Engineer: The target is YedF, a putative bacterial sulfur carrier protein: MKITYSLNLQGEACPYPAIATLDVLPQLKSGEILEVLCDCPQSINSIPQDAKNRGFKVLEIDQSGPTLRFLIQKP

The starting binder is a nanobody: QVQLQESGGGLVQPGGSLRLSCAASGFTSGPILDSWVRQAPGEGREWVSTISQINGSTYYADSVEGRFTIARDNVKNTLYLLMDSLKSDDTAVYYCARLALERGRPSETYWGQGTQVTVSS

Computed backbone of the complex, before any changes:
């Protein structure tokens, strides 16, 4: 599995990580994968839901302490 | 290396207006998102506004919507924040930020040095 783009948004002011993720997702080509790292607790629900609603595939959701990690693919 | 430089801050009375500028220089593979973030003394950073390079969509924090306008001049590689109807709660150091999307390596967020905006009666 090759990650195409990685957004390290740890420490960024909420809700910017969700905004950045949703703006970047349309830039993916078919099969490309976006990794997102952030610290916003609300993102555990909002980022996967928003991605799925827009037709993207959520491959992984991980949490390590305050850090959330998402892998999202354009089908 | 990317360098961002803010300008246009100052002292203004409540109800006043200011235009902040952020000049970008240095090499990037291309901007994806430009933002303004502010920090009042003793407070954490507060996101203010973002403009998308893809489609020009603009996003604003509830606290500034209707009063602030973000704009970008691609020819000058300059980001603007037009601030109207300023309130004392808007007093902060304002930073511009650029998220540069890069293939095969982690994206980088570049920050300016900040410009002080003070709203005082």
């Amino acid at each position: 599995m090759k990650i195409t783009y990685s957004l390290n948004l740890q420490g960024e002011a909420c809700p910017y990580p969700a905004i950045a993720t949703l703006d970047v997702l349309p830039q993916l080509k078919s099969g490309e994968i976006l990794e997102v790292l952030c610290d916003c607790p609300q993102s555990i629900n909002s980022i996967p839901q928003d991605a799925k609603n827009r037709g993207f595939k959520v491959l992984e959701i991980d949490q390590s302490g305050p850090t959330l990690r998402f892998l999202i693919q354009k089908p | 290396q990317v360098q961002l430089q803010e300008s246009g801050g100052g002292l203004v009375q409540p109800g006043g207006s200011l235009r902040l500028s952020c000049a970008a220089s240095g090499f990037t593979s291309g901007p994806i998102l430009d933002s303004w973030v502010r920090q009042a003394p003793g407070e954490g950073r507060e996101w203010v506004s973002t403009i998308s390079q893809i489609n020009g969509s603009t996003y604003y924090a509830d606290s500034v919507e209707g009063r602030f306008t973000i704009a970008r001049d691609n020819v000058k590689n300059t980001l603007y924040l037009l601030m109207d109807s300023l309130k004392s709660d808007d007093t902060a150091v304002y930073y511009c930020a650029r998220l540069a999307l890069e293939r095969g390596r982690p994206s980088e967020t570049y920050w300016g040095q900040g410009t002080q905006v003070t709203v005082s009666s």

How does it sit?

Analyst: Every structure and outcome here is a model's prediction, with nothing measured. Numbering is sequential along each chain, without an antibody scheme. CDR3 lies along a target strand, where its G104 and S107 form backbone hydrogen bonds with target T4 and S6. Nearby, binder L99 and L101 make nonpolar contacts and R103 pairs with target E32. Binder L33, W47, S52, I54 and Y59 cover a largely helical target surface from P15 to Q27.

Engineer: What does L101H in CDR3 do?

Analyst: The variant is much less likely to bind, by the model. The leucine nestles against target Y5, L7 and V24, whereas with histidine no reliable complex emerges. A polar ring probably suits this hydrophobic patch poorly, and L101 stays.

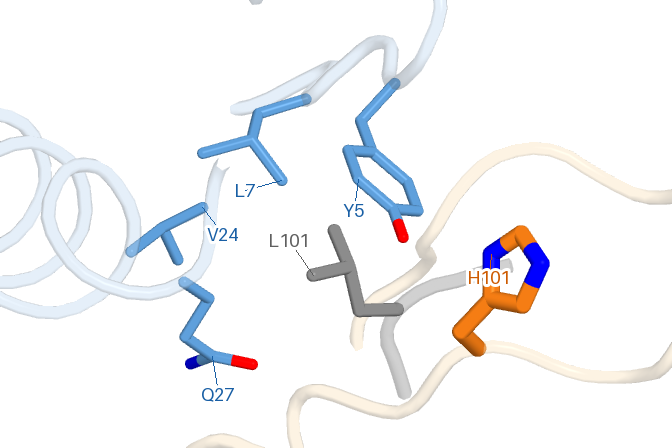
L101H laid onto the earlier pose near target Y5, L7 and V24, with the old side chain gray, the new one orange and target residues blue. In every panel, a dashed line is a polar contact in that particular model; the text follows the consensus of the predictions, so the two can differ.

Engineer: And L99E, in the same loop?

Analyst: Predicted binding is reduced. Leucine touches target L9, while glutamate touches target L7. Contacts appear in CDR1, but binder R103 loses its hydrogen bond to target Y5. The likely cost is a charge placed among nonpolar side chains, so leucine is kept.

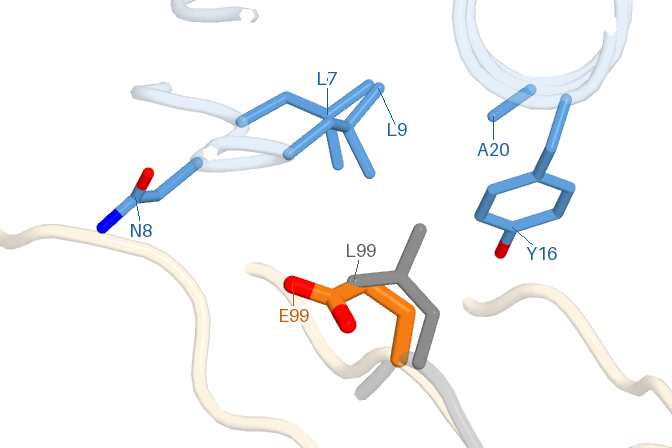
L99E beside target L7, N8 and L9.

Engineer: What about S107R, further along CDR3?

Analyst: It is expected to reduce affinity greatly. Serine bonds to the backbone of target S6 and rests against target L7. With arginine the model cannot place the binder with confidence, perhaps because a long side chain crowds the paired backbones. Serine remains.

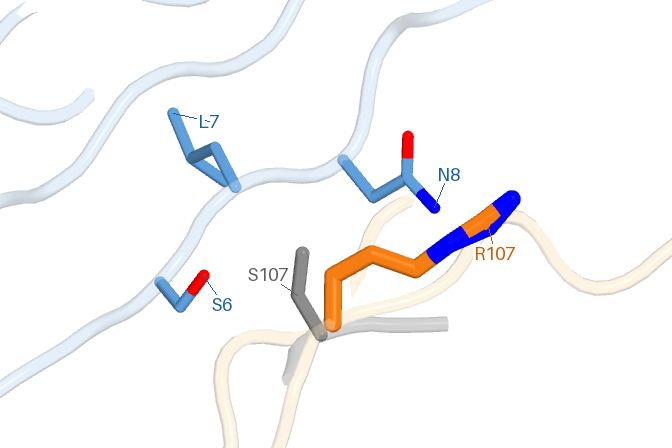
S107R alongside target S6, L7 and N8.

Engineer: How does R103H in CDR3 fare?

Analyst: Predicted affinity is lower, so it is dropped. Histidine still lies against target Y5, but lacks arginine's hydrogen bond to that residue and its salt bridge to target E32. Binder S107 also loses a hydrogen bond to target S6. Histidine is shorter and mostly uncharged, which plausibly makes it a poor partner for the glutamate.

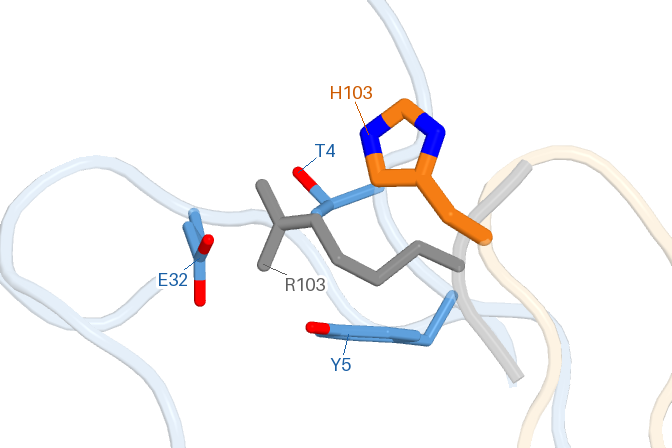
R103H with target T4, Y5 and E32.

Engineer: Moving to CDR2, what does I54R do?

Analyst: This variant is predicted to bind more tightly and becomes the working design. Isoleucine simply leans on target D23 and Q27. Arginine forms a salt bridge with D23, hydrogen-bonds to its backbone and lies across target P26 and Q27, although binder S107 gives up a hydrogen bond to target S6. The charge, the longer reach or both could account for the gain.

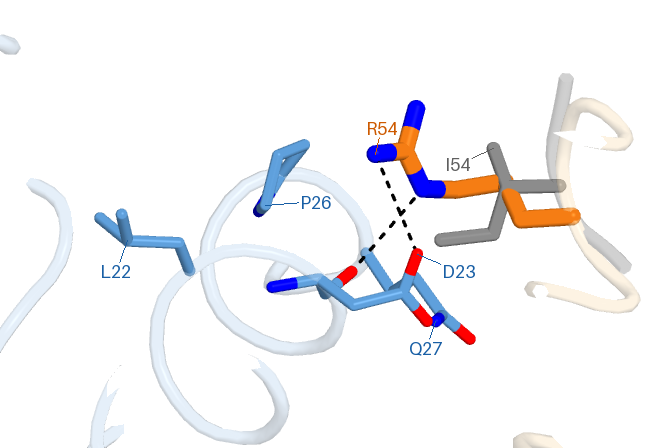
I54R near target D23, P26 and Q27.

Engineer: With that in place, what about L99R?

Analyst: Predicted binding is sharply reduced, and L99 stays. Arginine keeps the contact with target L9, adding a hydrogen bond to the backbone of target N8 and a salt bridge to target E12. However, binder R54 loses its bonds to target D23, and binder L101 leaves target V24. Either charge at position 99 seems to unsettle the wider interface, whatever it gains locally.

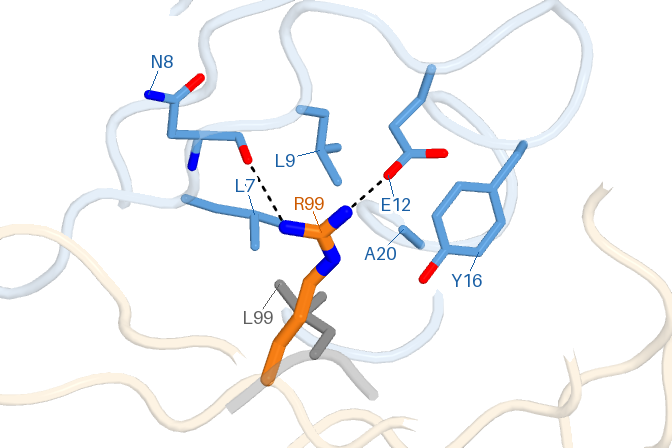
L99R among target N8, L9 and E12.

Engineer: What happens with R54N?

Analyst: It is predicted to bind more weakly. Asparagine retains only the contact with target Q27, and is probably too short to reach target D23 and P26 as arginine does. A new contact between binder T109 and target E12 does not compensate, so R54 is kept.

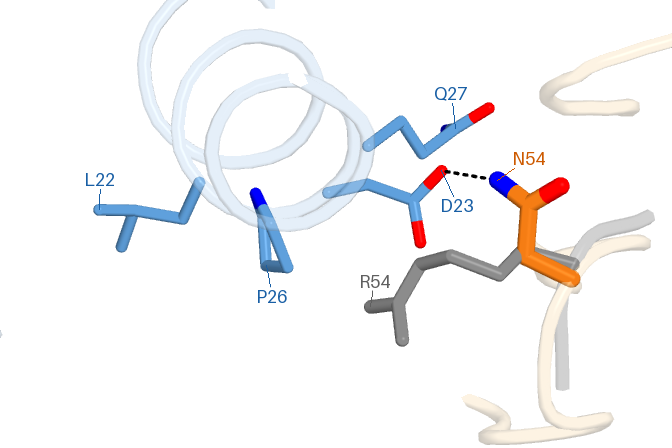
R54N facing target D23, P26 and Q27.

Engineer: And Y59Q, also in CDR2?

Analyst: Predicted binding is essentially unchanged. Glutamine rests on target I19 as tyrosine does, while binder T50 also meets I19 and binder T109 meets target E12. The aromatic ring appears dispensable, but without a gain the working design keeps it.

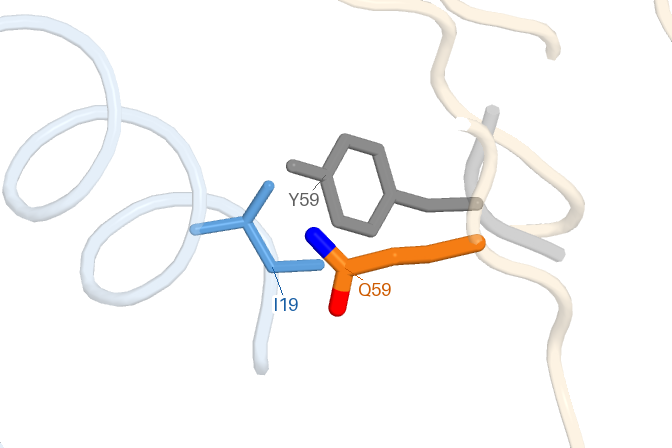
Y59Q next to target I19.

Engineer: What does the CDR2 replacement S52G do?

Analyst: Predicted affinity is far lower. Serine hydrogen-bonds to target D23, which glycine, having no hydroxyl, only grazes. Binder R54 also loses its bonds to D23 and its contact with target P26. This suggests that serine helps hold the loop against the helix, and it stays.

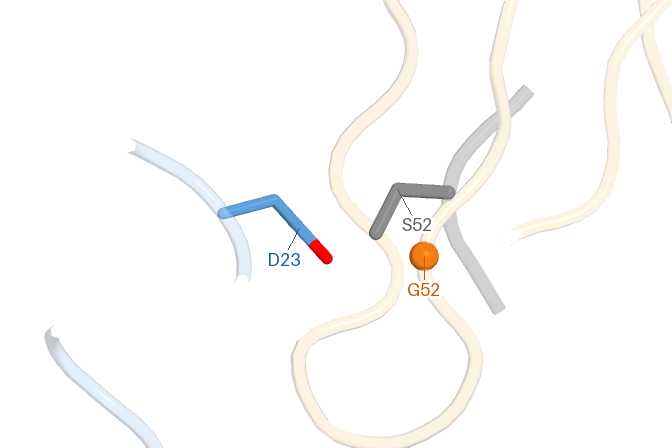
S52G beside target D23.

Engineer: How about L33K in CDR1?

Analyst: By the model, binding becomes much less likely. In the working design, leucine sits against target Y16, A20 and D23, and the lysine variant finds no dependable placement. Although an aspartate is nearby, burying a charge against the tyrosine and alanine is probably too costly. Leucine is retained.

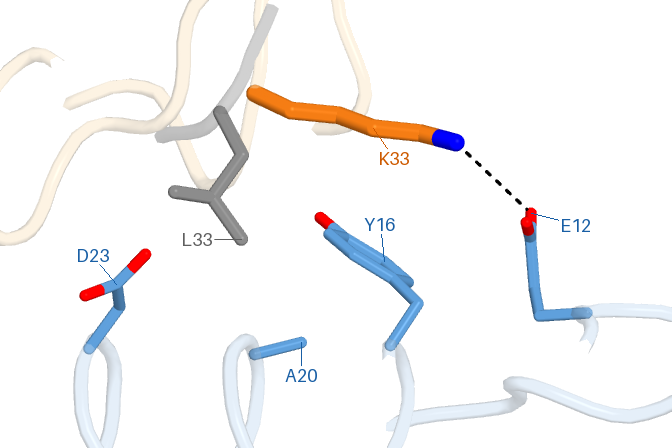
L33K near target Y16, A20 and D23.

Engineer: Back in CDR3, what about G104E?

Analyst: Expected affinity is about the same. Glycine's backbone hydrogen bond with target T4 disappears, and glutamate makes no lasting contact in its place. That bond therefore seems to contribute little. The working design keeps G104.

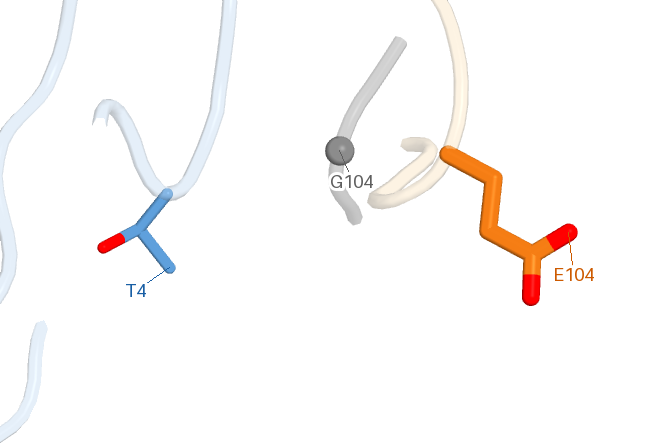
G104E next to target T4.

Engineer: And S107N?

Analyst: Predicted binding holds steady, and serine stays. Asparagine gives up the contact with target L7 but remains hydrogen-bonded to the backbone of target S6 and N8. Binder R103 comes close to target K29, another positive charge, with no evident net penalty. A compact polar side chain apparently fits beside this strand.

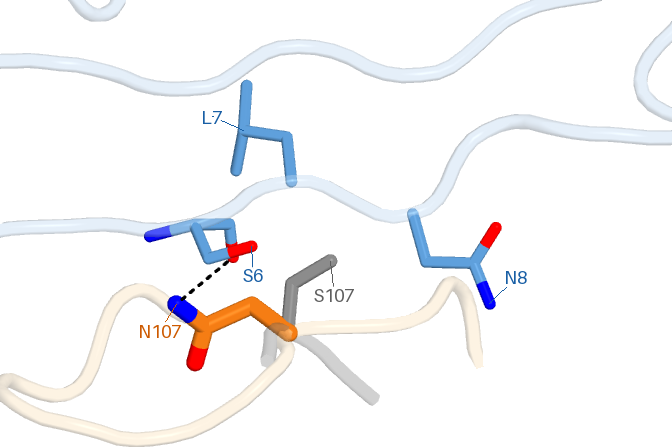
S107N alongside target S6, L7 and N8.

Engineer: What does A100I in CDR3 do?

Analyst: It is expected to enhance affinity greatly, and it joins I54R in the working design. Neither alanine nor isoleucine makes a persistent contact with the target, so the contacts do not explain the result. A larger, branched side chain might steady the loop between binder L99 and L101, but that is conjecture.

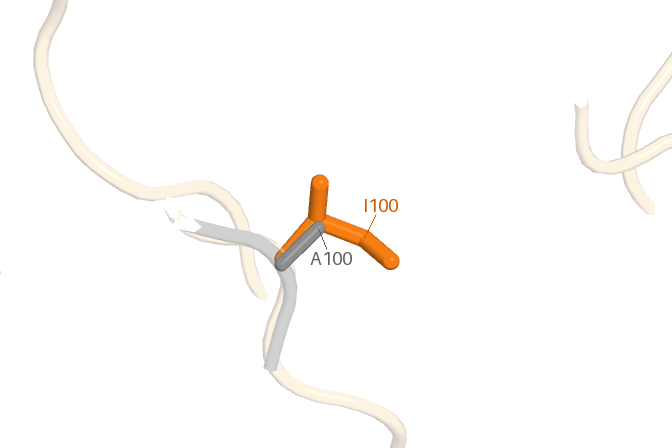
A100I, with no target residue close enough to be drawn.

Engineer: What about reversing a CDR3 charge with E108R?

Analyst: Predicted affinity hardly moves. Neither side chain engages the target consistently, which probably explains why the sign of the charge matters so little. E108 is carried forward.

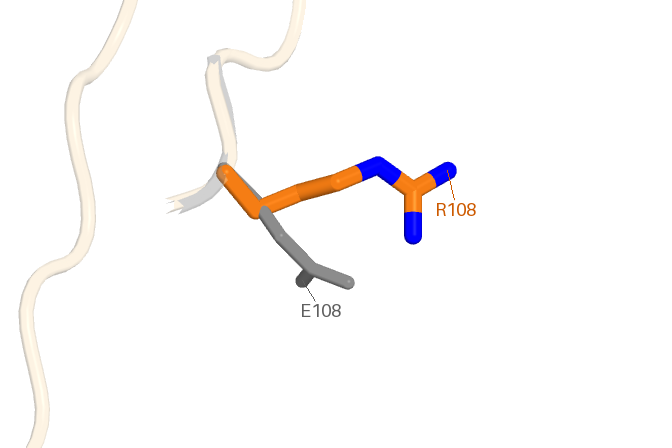
E108R, with no target residue near enough to show.

Engineer: How does the trial of N55Q in CDR2 turn out?

Analyst: It is predicted to bind about as tightly as the working design, which keeps N55. Asparagine only brushes target D23, while the longer glutamine hydrogen-bonds to its backbone. Such a bond may do little more than replace one to water.

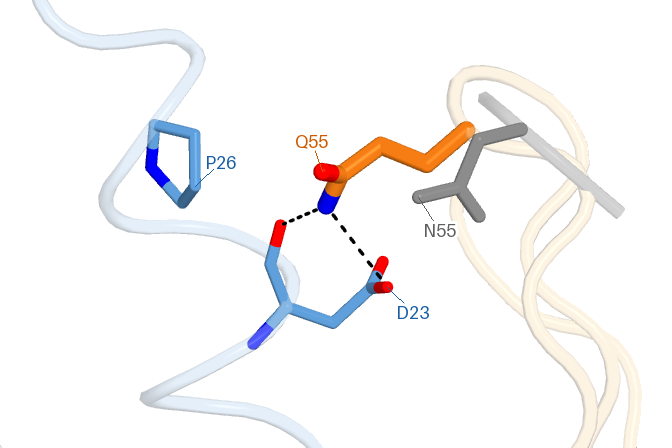
N55Q near target D23 and P26.

Engineer: What happens with S107M?

Analyst: It is predicted to bind far more weakly and is set aside. Methionine keeps the backbone pairing with target S6 and spreads across target Y5, L7 and V24, but serine's bond to target N8 is gone. Binder L101 loses target V24, and binder R103 and G104 come away from target T4, though R103 gains a hydrogen bond to Y5. Together with the arginine and asparagine results, this suggests that a long side chain here displaces its neighbors.

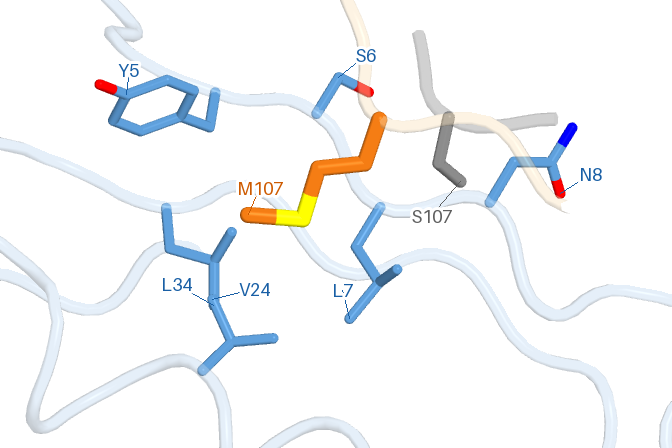
S107M among target Y5, S6, L7, N8 and V24.

Engineer: And L33I?

Analyst: Predicted binding is greatly reduced, so L33 stays. Isoleucine still meets target A20 and D23 but misses target Y16. Binder R54 also loses target Q27, which binder P31 now touches. Since isoleucine is similarly hydrophobic but branches closer to the backbone, shape seems to matter here as well as polarity.

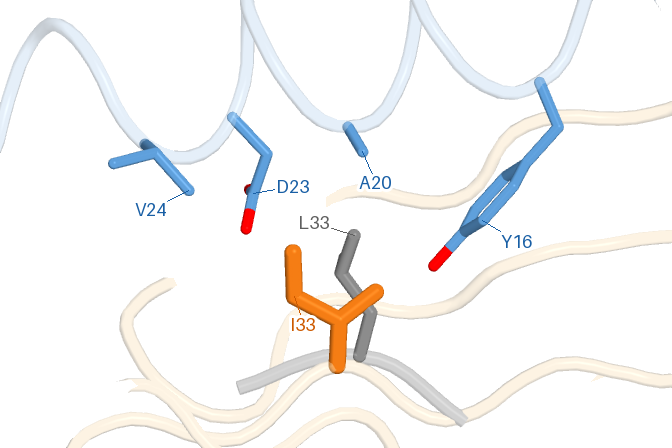
L33I beside target Y16, A20 and D23.

Engineer: What does R54W do?

Analyst: Predicted binding is about unchanged, and arginine is kept. Tryptophan covers target P26 and Q27 without the salt bridge or hydrogen bond to target D23, so a positive charge is apparently optional. Arginine and tryptophan both reach P26, whereas isoleucine and asparagine do not. Reach may be what counts, or the broad ring may make up for the lost bonds.

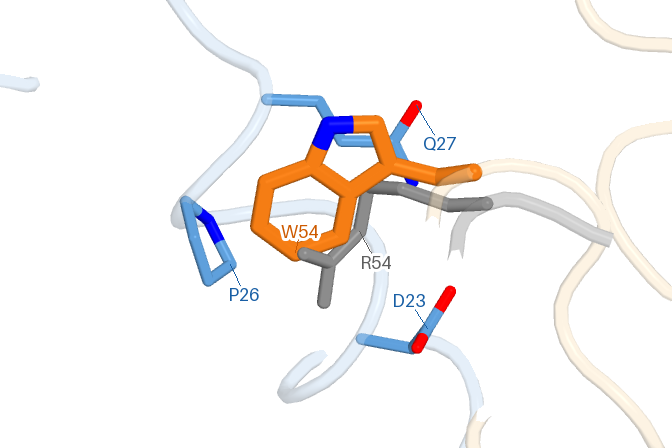
R54W facing target D23, P26 and Q27.

Engineer: Which design comes out best overall?

Analyst: The one carrying I54R and A100I. It has a confidently modelled interface and is predicted to bind far more tightly than the start: QVQLQESGGGLVQPGGSLRLSCAASGFTSGPILDSWVRQAPGEGREWVSTISQRNGSTYYADSVEGRFTIARDNVKNTLYLLMDSLKSDDTAVYYCARLILERGRPSETYWGQGTQVTVSS

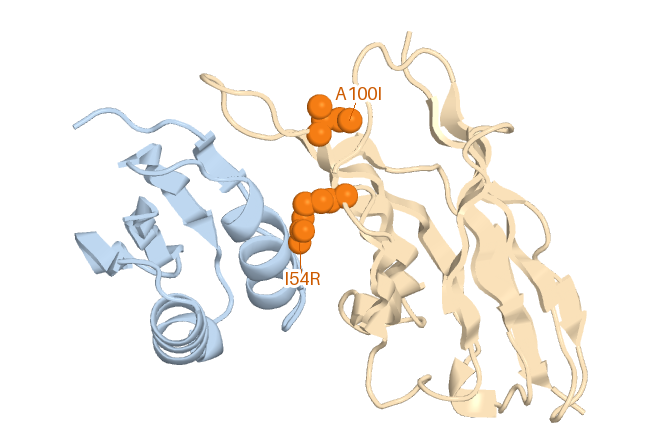
The whole final complex, with the target pale blue, the binder pale orange and the side chains from I54R and A100I as orange spheres.

Engineer: So what does this target want from a binder?

Analyst: Along the target strand, the predictions favor nonpolar leucines at binder positions 99 and 101, arginine at 103 to pair with target E32, and a compact polar residue, serine or asparagine, at 107. They strongly prefer isoleucine to alanine at 100, despite its lack of steady target contact.

On the helical surface, they favor leucine at binder position 33 reaching target Y16, serine at 52 bonding to target D23, and a large side chain, arginine or tryptophan, at 54 over target P26 and Q27. Framework R45 and W47 and CDR2 T50 also touch the target, though no trial varies them. Binder positions 55, 59, 104 and 108 each tolerate the replacement tried.

The predictions disfavor charged or polar replacements for the interface leucines, isoleucine at 33, glycine at 52, histidine at 103 and long side chains at 107. They also argue against adding a local contact at the expense of those that neighboring residues already make.